A nanobody against a rhodanese protein from Methylococcales

The target, a rhodanese protein from Methylococcales or possibly one domain of it, had this sequence: MIDVKEDFVLIDAHPTEEYNLAYIDGARHFGFQSNHLGNWEKDVAMPNNPTKEDYRAVLGSDKNKKIVIYCGLTKCGRSHNAASWAKKLGYTNLYRMPGGISAWIDAGYSYKTNLNK

The starting binder, a nanobody, had this sequence: EVQLQASGGGFVQPGGSLRLSCAASGSINSLYFIGWFRQAPGKEREFVSAIRLKGGADSYYADSVKGRFTISRDNSKNTVYLQMNSLRAEDTATYYCAPMDGYFSGGDGEYWGQGTQVTVSS

Folding the sequences together gives this model.
């Protein structure tokens, strides 16, 4: 459960178009594929071929800070992939949000969008 | 398992209108969002519009279609519609509808059907 007063980093692991449609307020975006192959170029689901350093910038400089990662209900493998890479990059305090943004919507919480209404 | 089928395409002159239908094999109330996408020959598939199905009725549009296209739904017919007005040559494409539940970067549950062809030409 996400506590609105707790200091943590929230990561949306969806591909860009799903992120743009709906994301949890305060989430930073870095998309991953559903299957963790262990190959950076194949595992990332972002435009413009970002690097591991780009991901570190999203995760932040404090590798002990609480980081919560989510994706969608149906295939939450993207959040596992994101967490696996963060662990390889030295981050130690990682959590995945059960049920992802689908559970957030079902609970009646608001979401943000980058799309025109 | 809900399958979506797009229909209603055709030939139209610039400035004309068409209404596309996205009919579901099951209840659309089990889905969070349905999106419309299009792909012209030699181009990448692009987002057109989306509608929220659970907990609201919000509608979303790409910049290129805002003000000309309207997405809507009819729960009694289990169908989402895309009303396309003021059509332009650049709207020529195959149009697809799909759930937006982890679709587009190779997640399982890709729901791309054959799509429906829209051709805008004099």
């Amino acid at each position: 459960m996400i506590d609105v007063k707790e200091d943590f980093v929230l990561i949306d692991a969806h591909p860009t178009e799903e992120y743009n449609l709906a994301y949890i307020d305060g989430a930073r975006h870095f998309g991953f594929q559903s299957n963790h192959l262990g190959n950076w170029e194949k595992d990332v689901a972002m435009p413009n071929n970002p690097t591991k350093e780009d991901y570190r910038a999203v995760l932040g400089s404090d590798k002990n800070k609480k980081i919560v990662i989510y994706c969608g209900l149906t295939k939450c493998g993207r959040s596992h992939n994101a967490a696996s890479w963060a662990k390889k990059l030295g981050y130690t305090n990682l959590y995945r949000m059960p049920g992802g943004i689908s559970a957030w919507i079902d609970a009646g919480y608001s979401y943000k969008t980058n799309l025109n209404k | 398992e809900v399958q979506l089928q797009a229909s209603g395409g055709g030939f139209v002159q610039p400035g004309g209108s068409l209404r596309l239908s996205c009919a579901a094999s099951g209840s659309i109330n089990s889905l969070y969002f349905i999106g419309w996408f299009r792909q012209a020959p030699g181009k990448e598939r692009e987002f057109v519009s989306a509608i929220r199905l659970k907990g609201g009725a919000d509608s979303y549009y790409a910049d290129s279609v805002k003000g000309r296209f309207t997405i809507s739904r009819d729960n009694s017919k289990n169908t989402v519609y895309l009303q396309m007005n003021s059509l332009r040559a650049e709207d020529t494409a195959t149009y697809y509808c799909a759930p937006m539940d982890g679709y587009f970067s190779g997640g399982d549950g890709e729901y791309w059907g054959q799509g429906t062809q829209v051709t805008v030409s004099s």

Residues are numbered sequentially along each chain, not by an antibody scheme. The site on the target combined helical residues, including E17, E18, L21, R78, S102, I105 and D106, with loop residues such as L73, T74, Y111 and the tail from L115 to K117. At the start, the binder's CDR1 lay against target L21, I105 and D106, its CDR2 and framework met Y111 and the tail, and its CDR3 reached E18, L21 and R78.

Nothing was measured in a laboratory: every structure and outcome here was computed. Each variant was made from the running best, initially the starting binder, and compared with it.

With A50I and D58E in place, both in CDR2, the target was predicted to be engaged far worse than by the starting binder. Binder A50 had grazed target L21, and binder D58 had formed a salt bridge with target K117. The variant could not be placed reliably on the target. Isoleucine may have crowded a tight spot, or the longer glutamate may have misplaced the charge, but the two effects could not be separated.

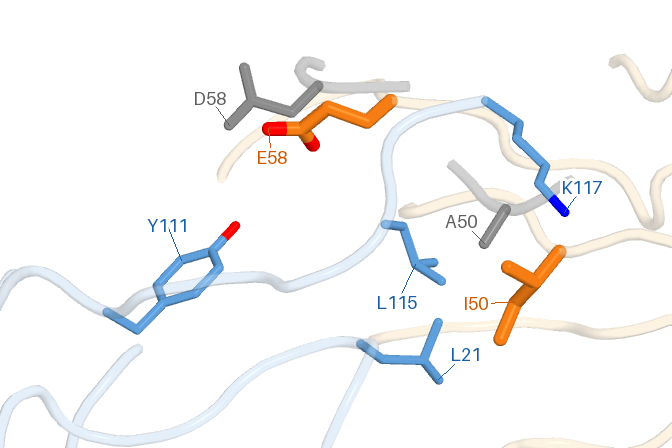
A50I and D58E near target L21, Y111, L115 and K117, with old side chains gray, new ones orange and target residues blue. Each close-up shows one of several predicted models, with close polar atoms joined by dashes; the text goes by what most predictions agree on, which may be fewer bonds.

Given G106Y in CDR3, the model expected improved binding. Neither the glycine nor the tyrosine held a steady contact with the target, but binder D108 gained hydrogen bonds to target S34 and a salt bridge with target R78. Glycine leaves a backbone unusually flexible, so replacing it may have favored a more useful loop shape. The variant became the running best.

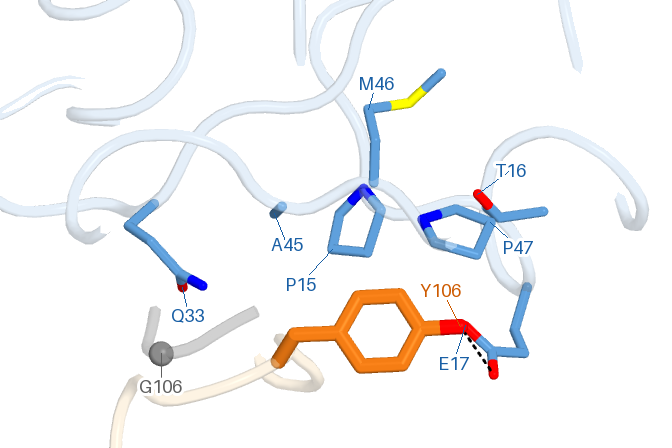
G106Y near target P15, E17 and Q33, with the old binder laid onto the new pose.

Given Y103D and S105D, both in CDR3, the variant was expected to surpass the running best in binding. Binder Y103 had lacked a lasting contact, whereas D103 hydrogen-bonded to target T74. Binder S105 had hydrogen-bonded to target R78, while D105 only brushed Q33 and R78. Binder D108 lost its new contacts, but binder Y106 now met target P15 and E18, and the backbone of binder D101 bonded to E18. Acidic side chains plausibly suited a region bearing target K75 and R78, though neither change could be credited alone. Both were carried forward.

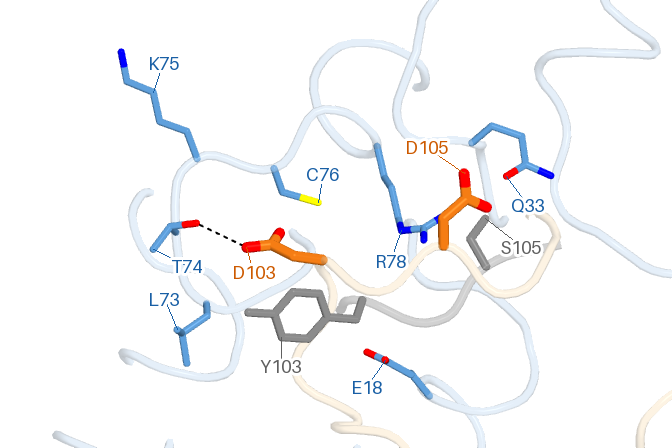
Y103D and S105D near target Q33, T74, K75 and R78.

For M100L with F104Y, again in CDR3, the predicted verdict on binding was strongly unfavorable. Binder M100 had lain against target E17, E18 and L21, and leucine kept only L21. Binder position 104 retained its backbone hydrogen bond to target R78. Elsewhere, binder F33, A50 and Y60 each lost an interaction, although binder K54 gained a salt bridge with target D106. The local losses pointed toward the leucine, but this pair alone could not establish that.

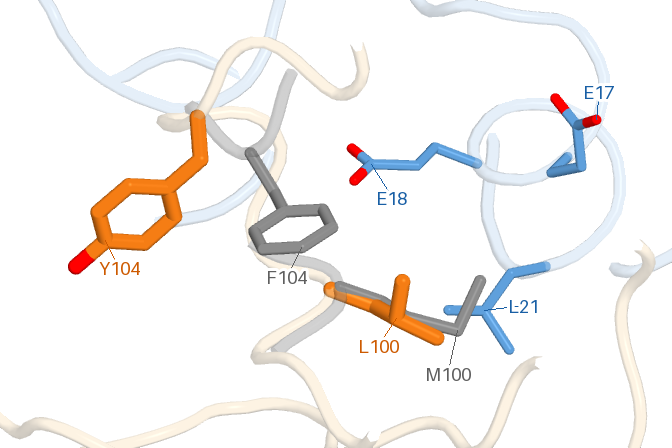
M100L and F104Y, with target E17, E18 and L21.

On the prediction for Y32F in CDR1, binding was weaker. Binder Y32 had rested against target L73, S102, I105 and D106 and hydrogen-bonded to D106. Phenylalanine, the same ring without its hydroxyl, lost that bond and the L73 contact. The hydroxyl therefore seemed useful as a donor to the target's carboxylate.

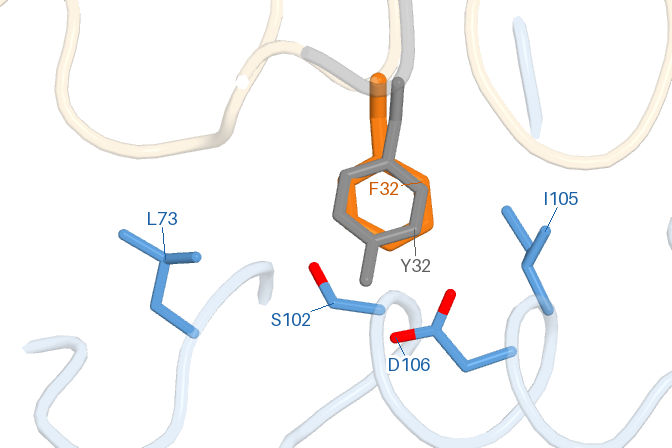
Y32F near target L73, S102, I105 and D106.

With M100L alone, the target was predicted to be engaged far worse than by the running best. Leucine again kept target L21 but lost E17 and E18. Binder F33 came away from target I105, binder A50 left L21, and binder Y60 lost its hydrogen bond to target Y111. New polar contacts from binder Y32 and K54 did not compensate. Both side chains are hydrophobic, so the likely difference was shape: methionine is long, unbranched and flexible enough to lie along several helix residues.

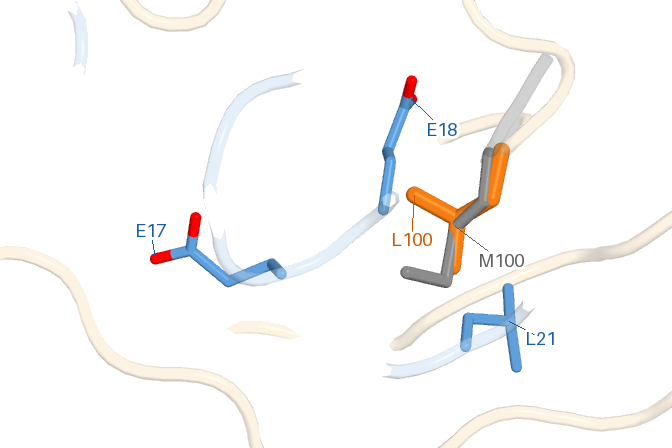
M100L near target E17, E18 and L21.

Given P99A in CDR3, the model expected greatly diminished binding. Binder P99 had only skimmed target E18, yet with alanine no dependable arrangement of the complex emerged. So light a contact did not explain the loss. Proline restricts the backbone, and here it may have held neighboring M100 and the rest of the loop in position.

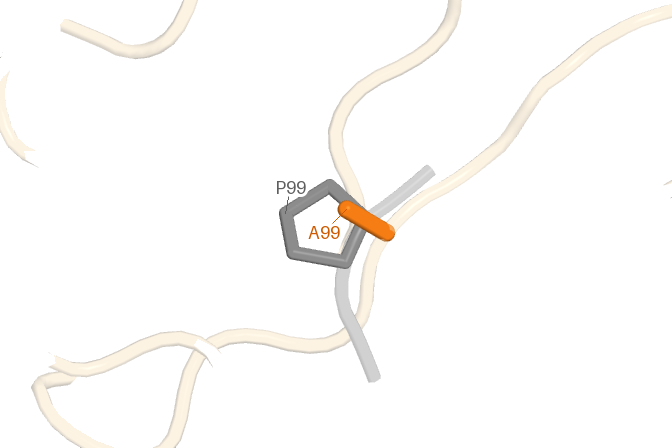
P99A, with no target residue close enough to be drawn.

Given Y106V, the variant was expected to roughly equal the running best in binding. Binder Y106 had touched target P15, E17 and E18 and hydrogen-bonded to E18. Valine maintained none of this, while binder D103 picked up a contact with target L73. The ring's contacts appeared dispensable, in keeping with the idea that the earlier gain came from replacing glycine. The running best kept its tyrosine.

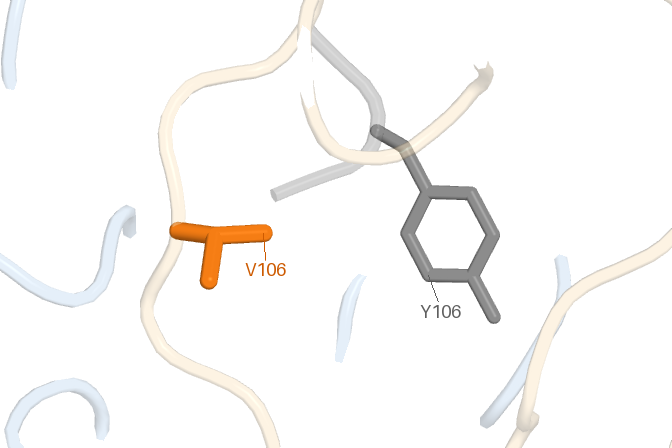
Y106V, with the old binder laid onto the new pose and no target residue close enough to be drawn.

For G102H with Y106T, both in CDR3, the computed verdict on binding was strongly unfavorable. The backbone of binder G102 had hydrogen-bonded to target E18 and R78, which histidine only grazed. Threonine kept target P15 and bonded to Q33, but lost E17 and E18. Binder Y61, M100 and D101 also lost interactions. Since position 106 had tolerated the similarly sized valine, the likelier cause was a bulky side chain where the backbone needed to approach closely, although G102H was not isolated.

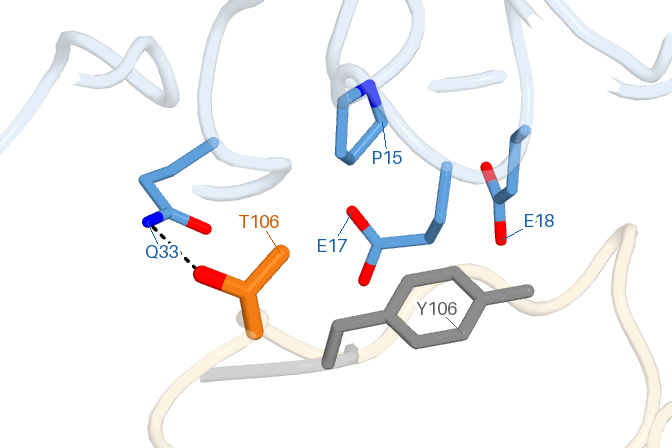
Y106T near target P15, E17, E18 and Q33.

On the prediction for Y32N with D58S, binding was much weaker. Binder N32 touched and hydrogen-bonded to target S102 but lacked the tyrosine's reach to L73, I105 and D106. Binder S58 gave up the salt bridge with target K117 and merely brushed Y111, and binder F37 lost target E17. Each change removed a polar link, so either could have contributed.

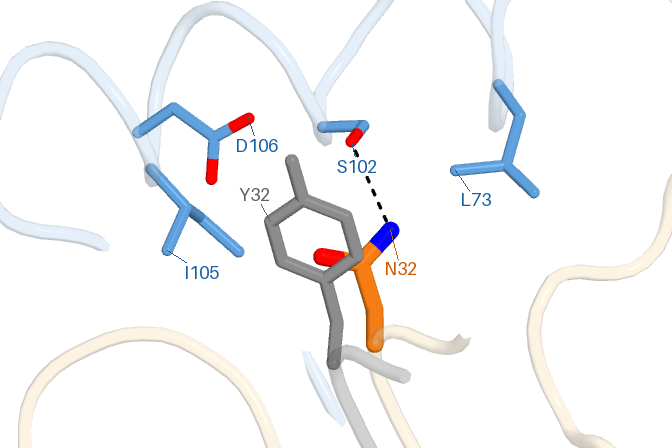
Y32N near target L73, S102, I105 and D106.

With Y106F in place, the target was predicted to be engaged about as well as by the running best. The binder's ring stayed against target P15, E17 and E18 and lost only its hydrogen bond to E18. The same hydroxyl removal had been costly at binder position 32, a reminder that a hydrogen bond's value depends on its setting. The change was not adopted.

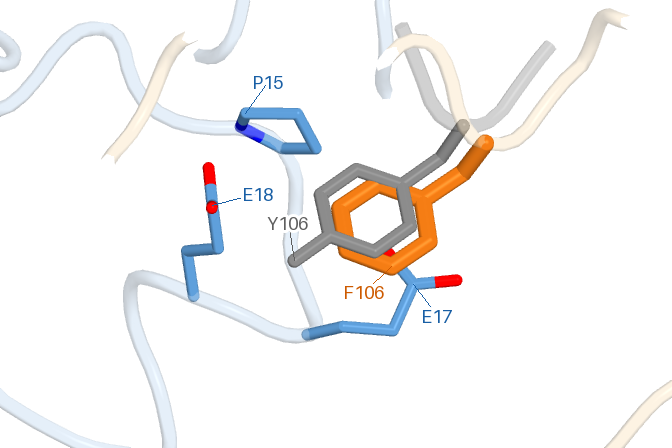
Y106F near target P15, E17 and E18.

Given F33L in CDR1 and D103Y in CDR3, the model expected sharply diminished binding. Binder F33 had covered a hydrophobic patch formed by target L21, A22, I105 and Y111, and binder D103 had hydrogen-bonded to target T74. The variant yielded no trustworthy complex. Position 103 had held tyrosine in earlier designs that were placed on the target, which cast suspicion on the leucine.

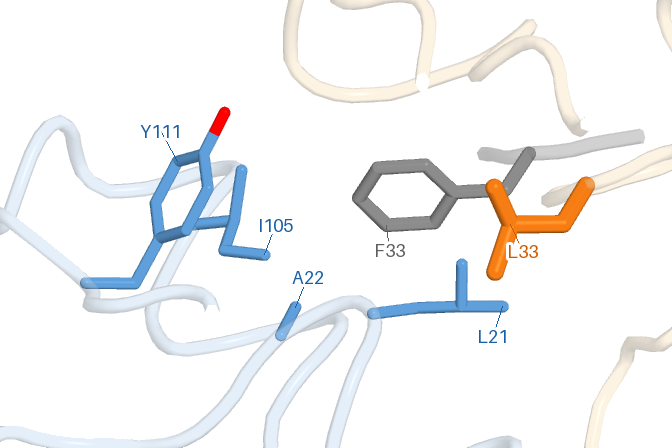
F33L near target L21, A22, I105 and Y111.

Given S59K in CDR2 and M100H in CDR3, the variant was expected to fall far short of the running best in binding. Binder S59 had lightly touched target N116 and K117, while binder M100 had spanned target E17, E18 and L21. The model could not settle on a bound position. Lysine may have been repelled by K117, and a rigid, polar histidine may have fitted methionine's place poorly, but their shares were unknown.

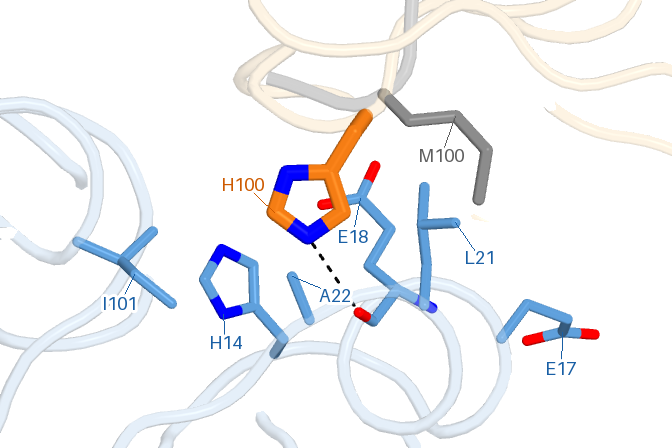
M100H near target E17, E18 and L21.

For F33L alone, the predicted verdict on binding was strongly unfavorable. Again no credible complex formed, so this change was sufficient without D103Y. Leucine is hydrophobic but lacks a broad, flat face, which was probably needed to cover target L21, A22, I105 and Y111 together.

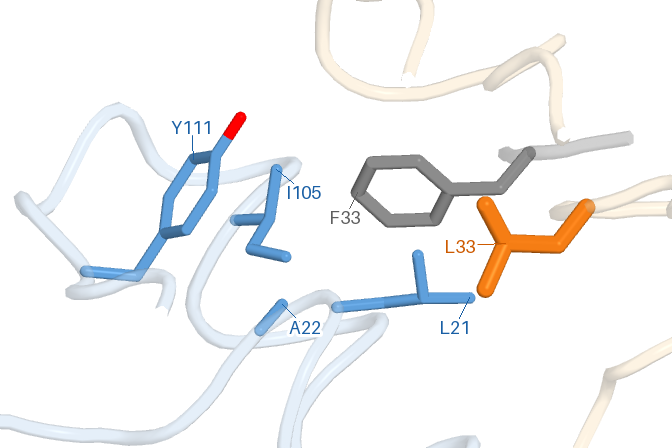
F33L on its own, with target L21, A22, I105 and Y111.

On the prediction for F33W with Y106V, binding was weaker. Binder W33 kept target L21 and Y111 but lost A22 and I105, and binder V106 only skimmed target Q33. Nearby contacts shifted, with binder Y32 leaving target I105 and binder R52 moving from Y111 to I105. Because Y106V alone had been about neutral, tryptophan was the probable cause. The patch seemed to suit a ring of phenylalanine's size.

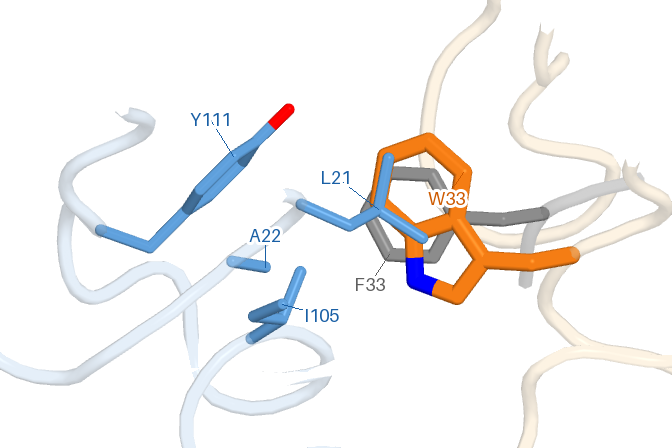
F33W near target L21, A22, I105 and Y111.

With Y32L and M100L in place, the target was predicted to be engaged far worse than by the running best. Binder L32 retained only target I105, losing the hydrogen bond to D106, and binder L100 retained only target L21. Binder Y61 lost a backbone bond to target N116, while binder K54 again gained its salt bridge. M100L had already been very costly alone, so the added effect of Y32L was unclear.

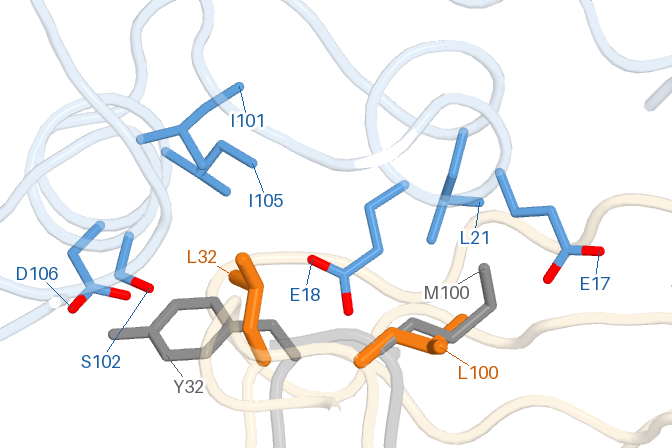
Y32L and M100L near target E17, E18, L21, I105 and D106.

Given F104Y alone, the model expected essentially unaltered binding. The backbone of binder F104 had hydrogen-bonded to target R78, whereas tyrosine made no persistent contact, and binder D101 lost its backbone bond to target E18. Those bonds apparently mattered little here, and the result supported M100L as the source of the earlier pair's loss. The running best kept F104.

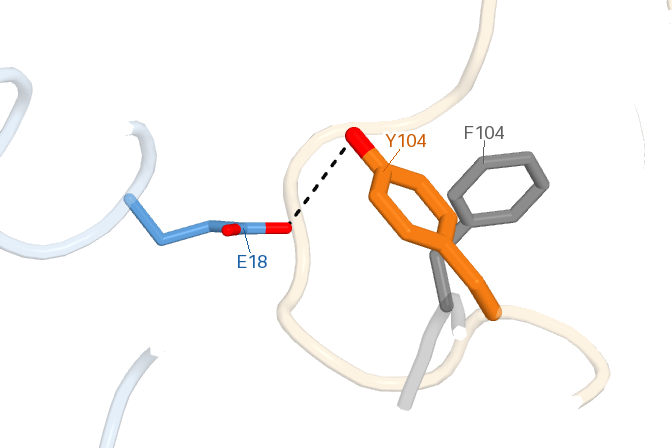
F104Y, with target E18.

Given M100N, the variant was expected to fall far short of the running best in binding. Where binder M100 had met target E17, E18 and L21, asparagine left the complex without a well-defined arrangement. Although it can hydrogen-bond to glutamates, it is short and polar. As with leucine, methionine's long nonpolar reach seemed to be what was missing.

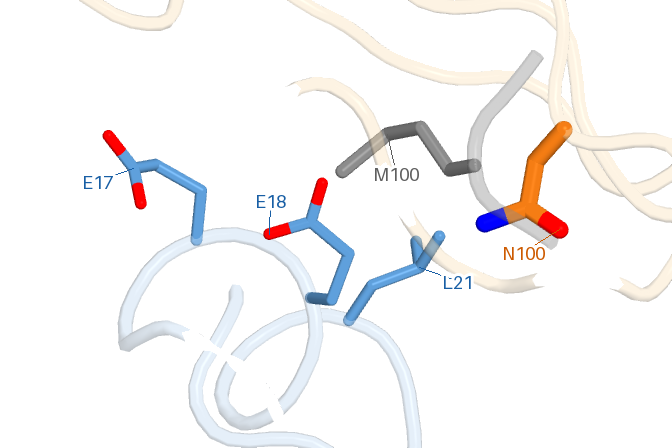
M100N near target E17, E18 and L21.

For K54R in CDR2 with D101H in CDR3, the predicted verdict on binding was favorable. Binder K54 had only grazed target I105 and D106, whereas arginine formed a salt bridge with D106. Binder D101 had touched target L73 and bonded through its backbone to E18. Histidine kept that bond, added hydrogen bonds to target H14 and the E18 backbone, and nestled against H14, E18 and I101. The backbone of binder G102 switched partners from target E18 and R78 to L73 and S102, and binder F104 lost its bond to R78. Arginine's reach may have helped, as may replacing a negative charge near target E18 with a ring, but neither change was tested alone. Both were kept.

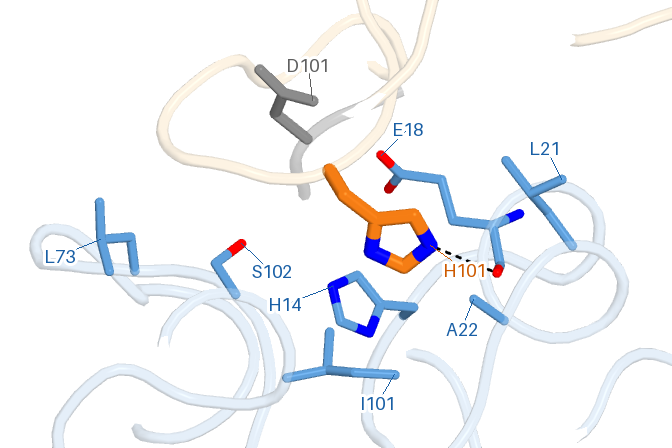
D101H near target H14, E18, L73 and I101.

That variant was the best overall, carrying K54R, D101H, Y103D, S105D and G106Y. It had a confidently modelled interface and was predicted to bind far better than the starting binder. Its sequence was: EVQLQASGGGFVQPGGSLRLSCAASGSINSLYFIGWFRQAPGKEREFVSAIRLRGGADSYYADSVKGRFTISRDNSKNTVYLQMNSLRAEDTATYYCAPMHGDFDYGDGEYWGQGTQVTVSS

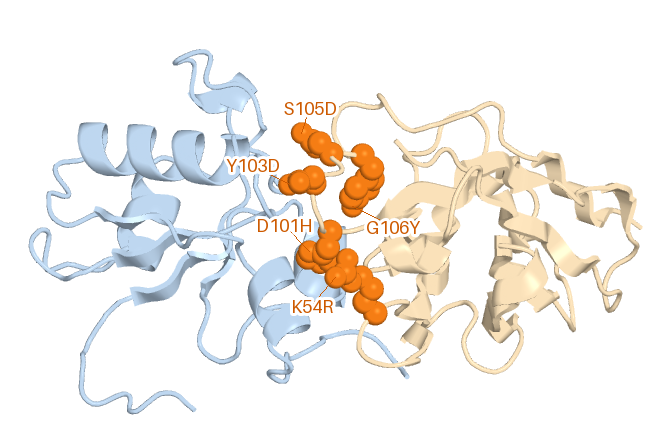
The whole final complex, with the target pale blue, the binder pale orange and side chains that differ from the start as orange spheres.

The predictions favored a binder that covered the hydrophobic surface around target L21 with closely fitting shapes: phenylalanine at binder position 33 and methionine at 100, supported by proline at 99. At binder position 32 they favored tyrosine, with a ring against target I105 and a hydroxyl for D106. Binder framework residues Y60, Y61, D63 and K66 held the target's Y111 and tail in the final model, but their importance was not tested.

Around that core, with evidence only from paired changes, the predictions favored arginine at binder position 54 facing target D106, histidine at 101 beside target H14 and E18, and glycine at 102. They also favored aspartates at binder positions 103 and 105, which in the final model met target T74 and R78 respectively. Binder position 104 accepted phenylalanine or tyrosine, and 106 accepted tyrosine, phenylalanine or valine, with tyrosine preferred to glycine. The changes to avoid, on these predictions, were shrinking or enlarging binder F33, branching or shortening M100, removing P99 and stripping the hydroxyl from Y32.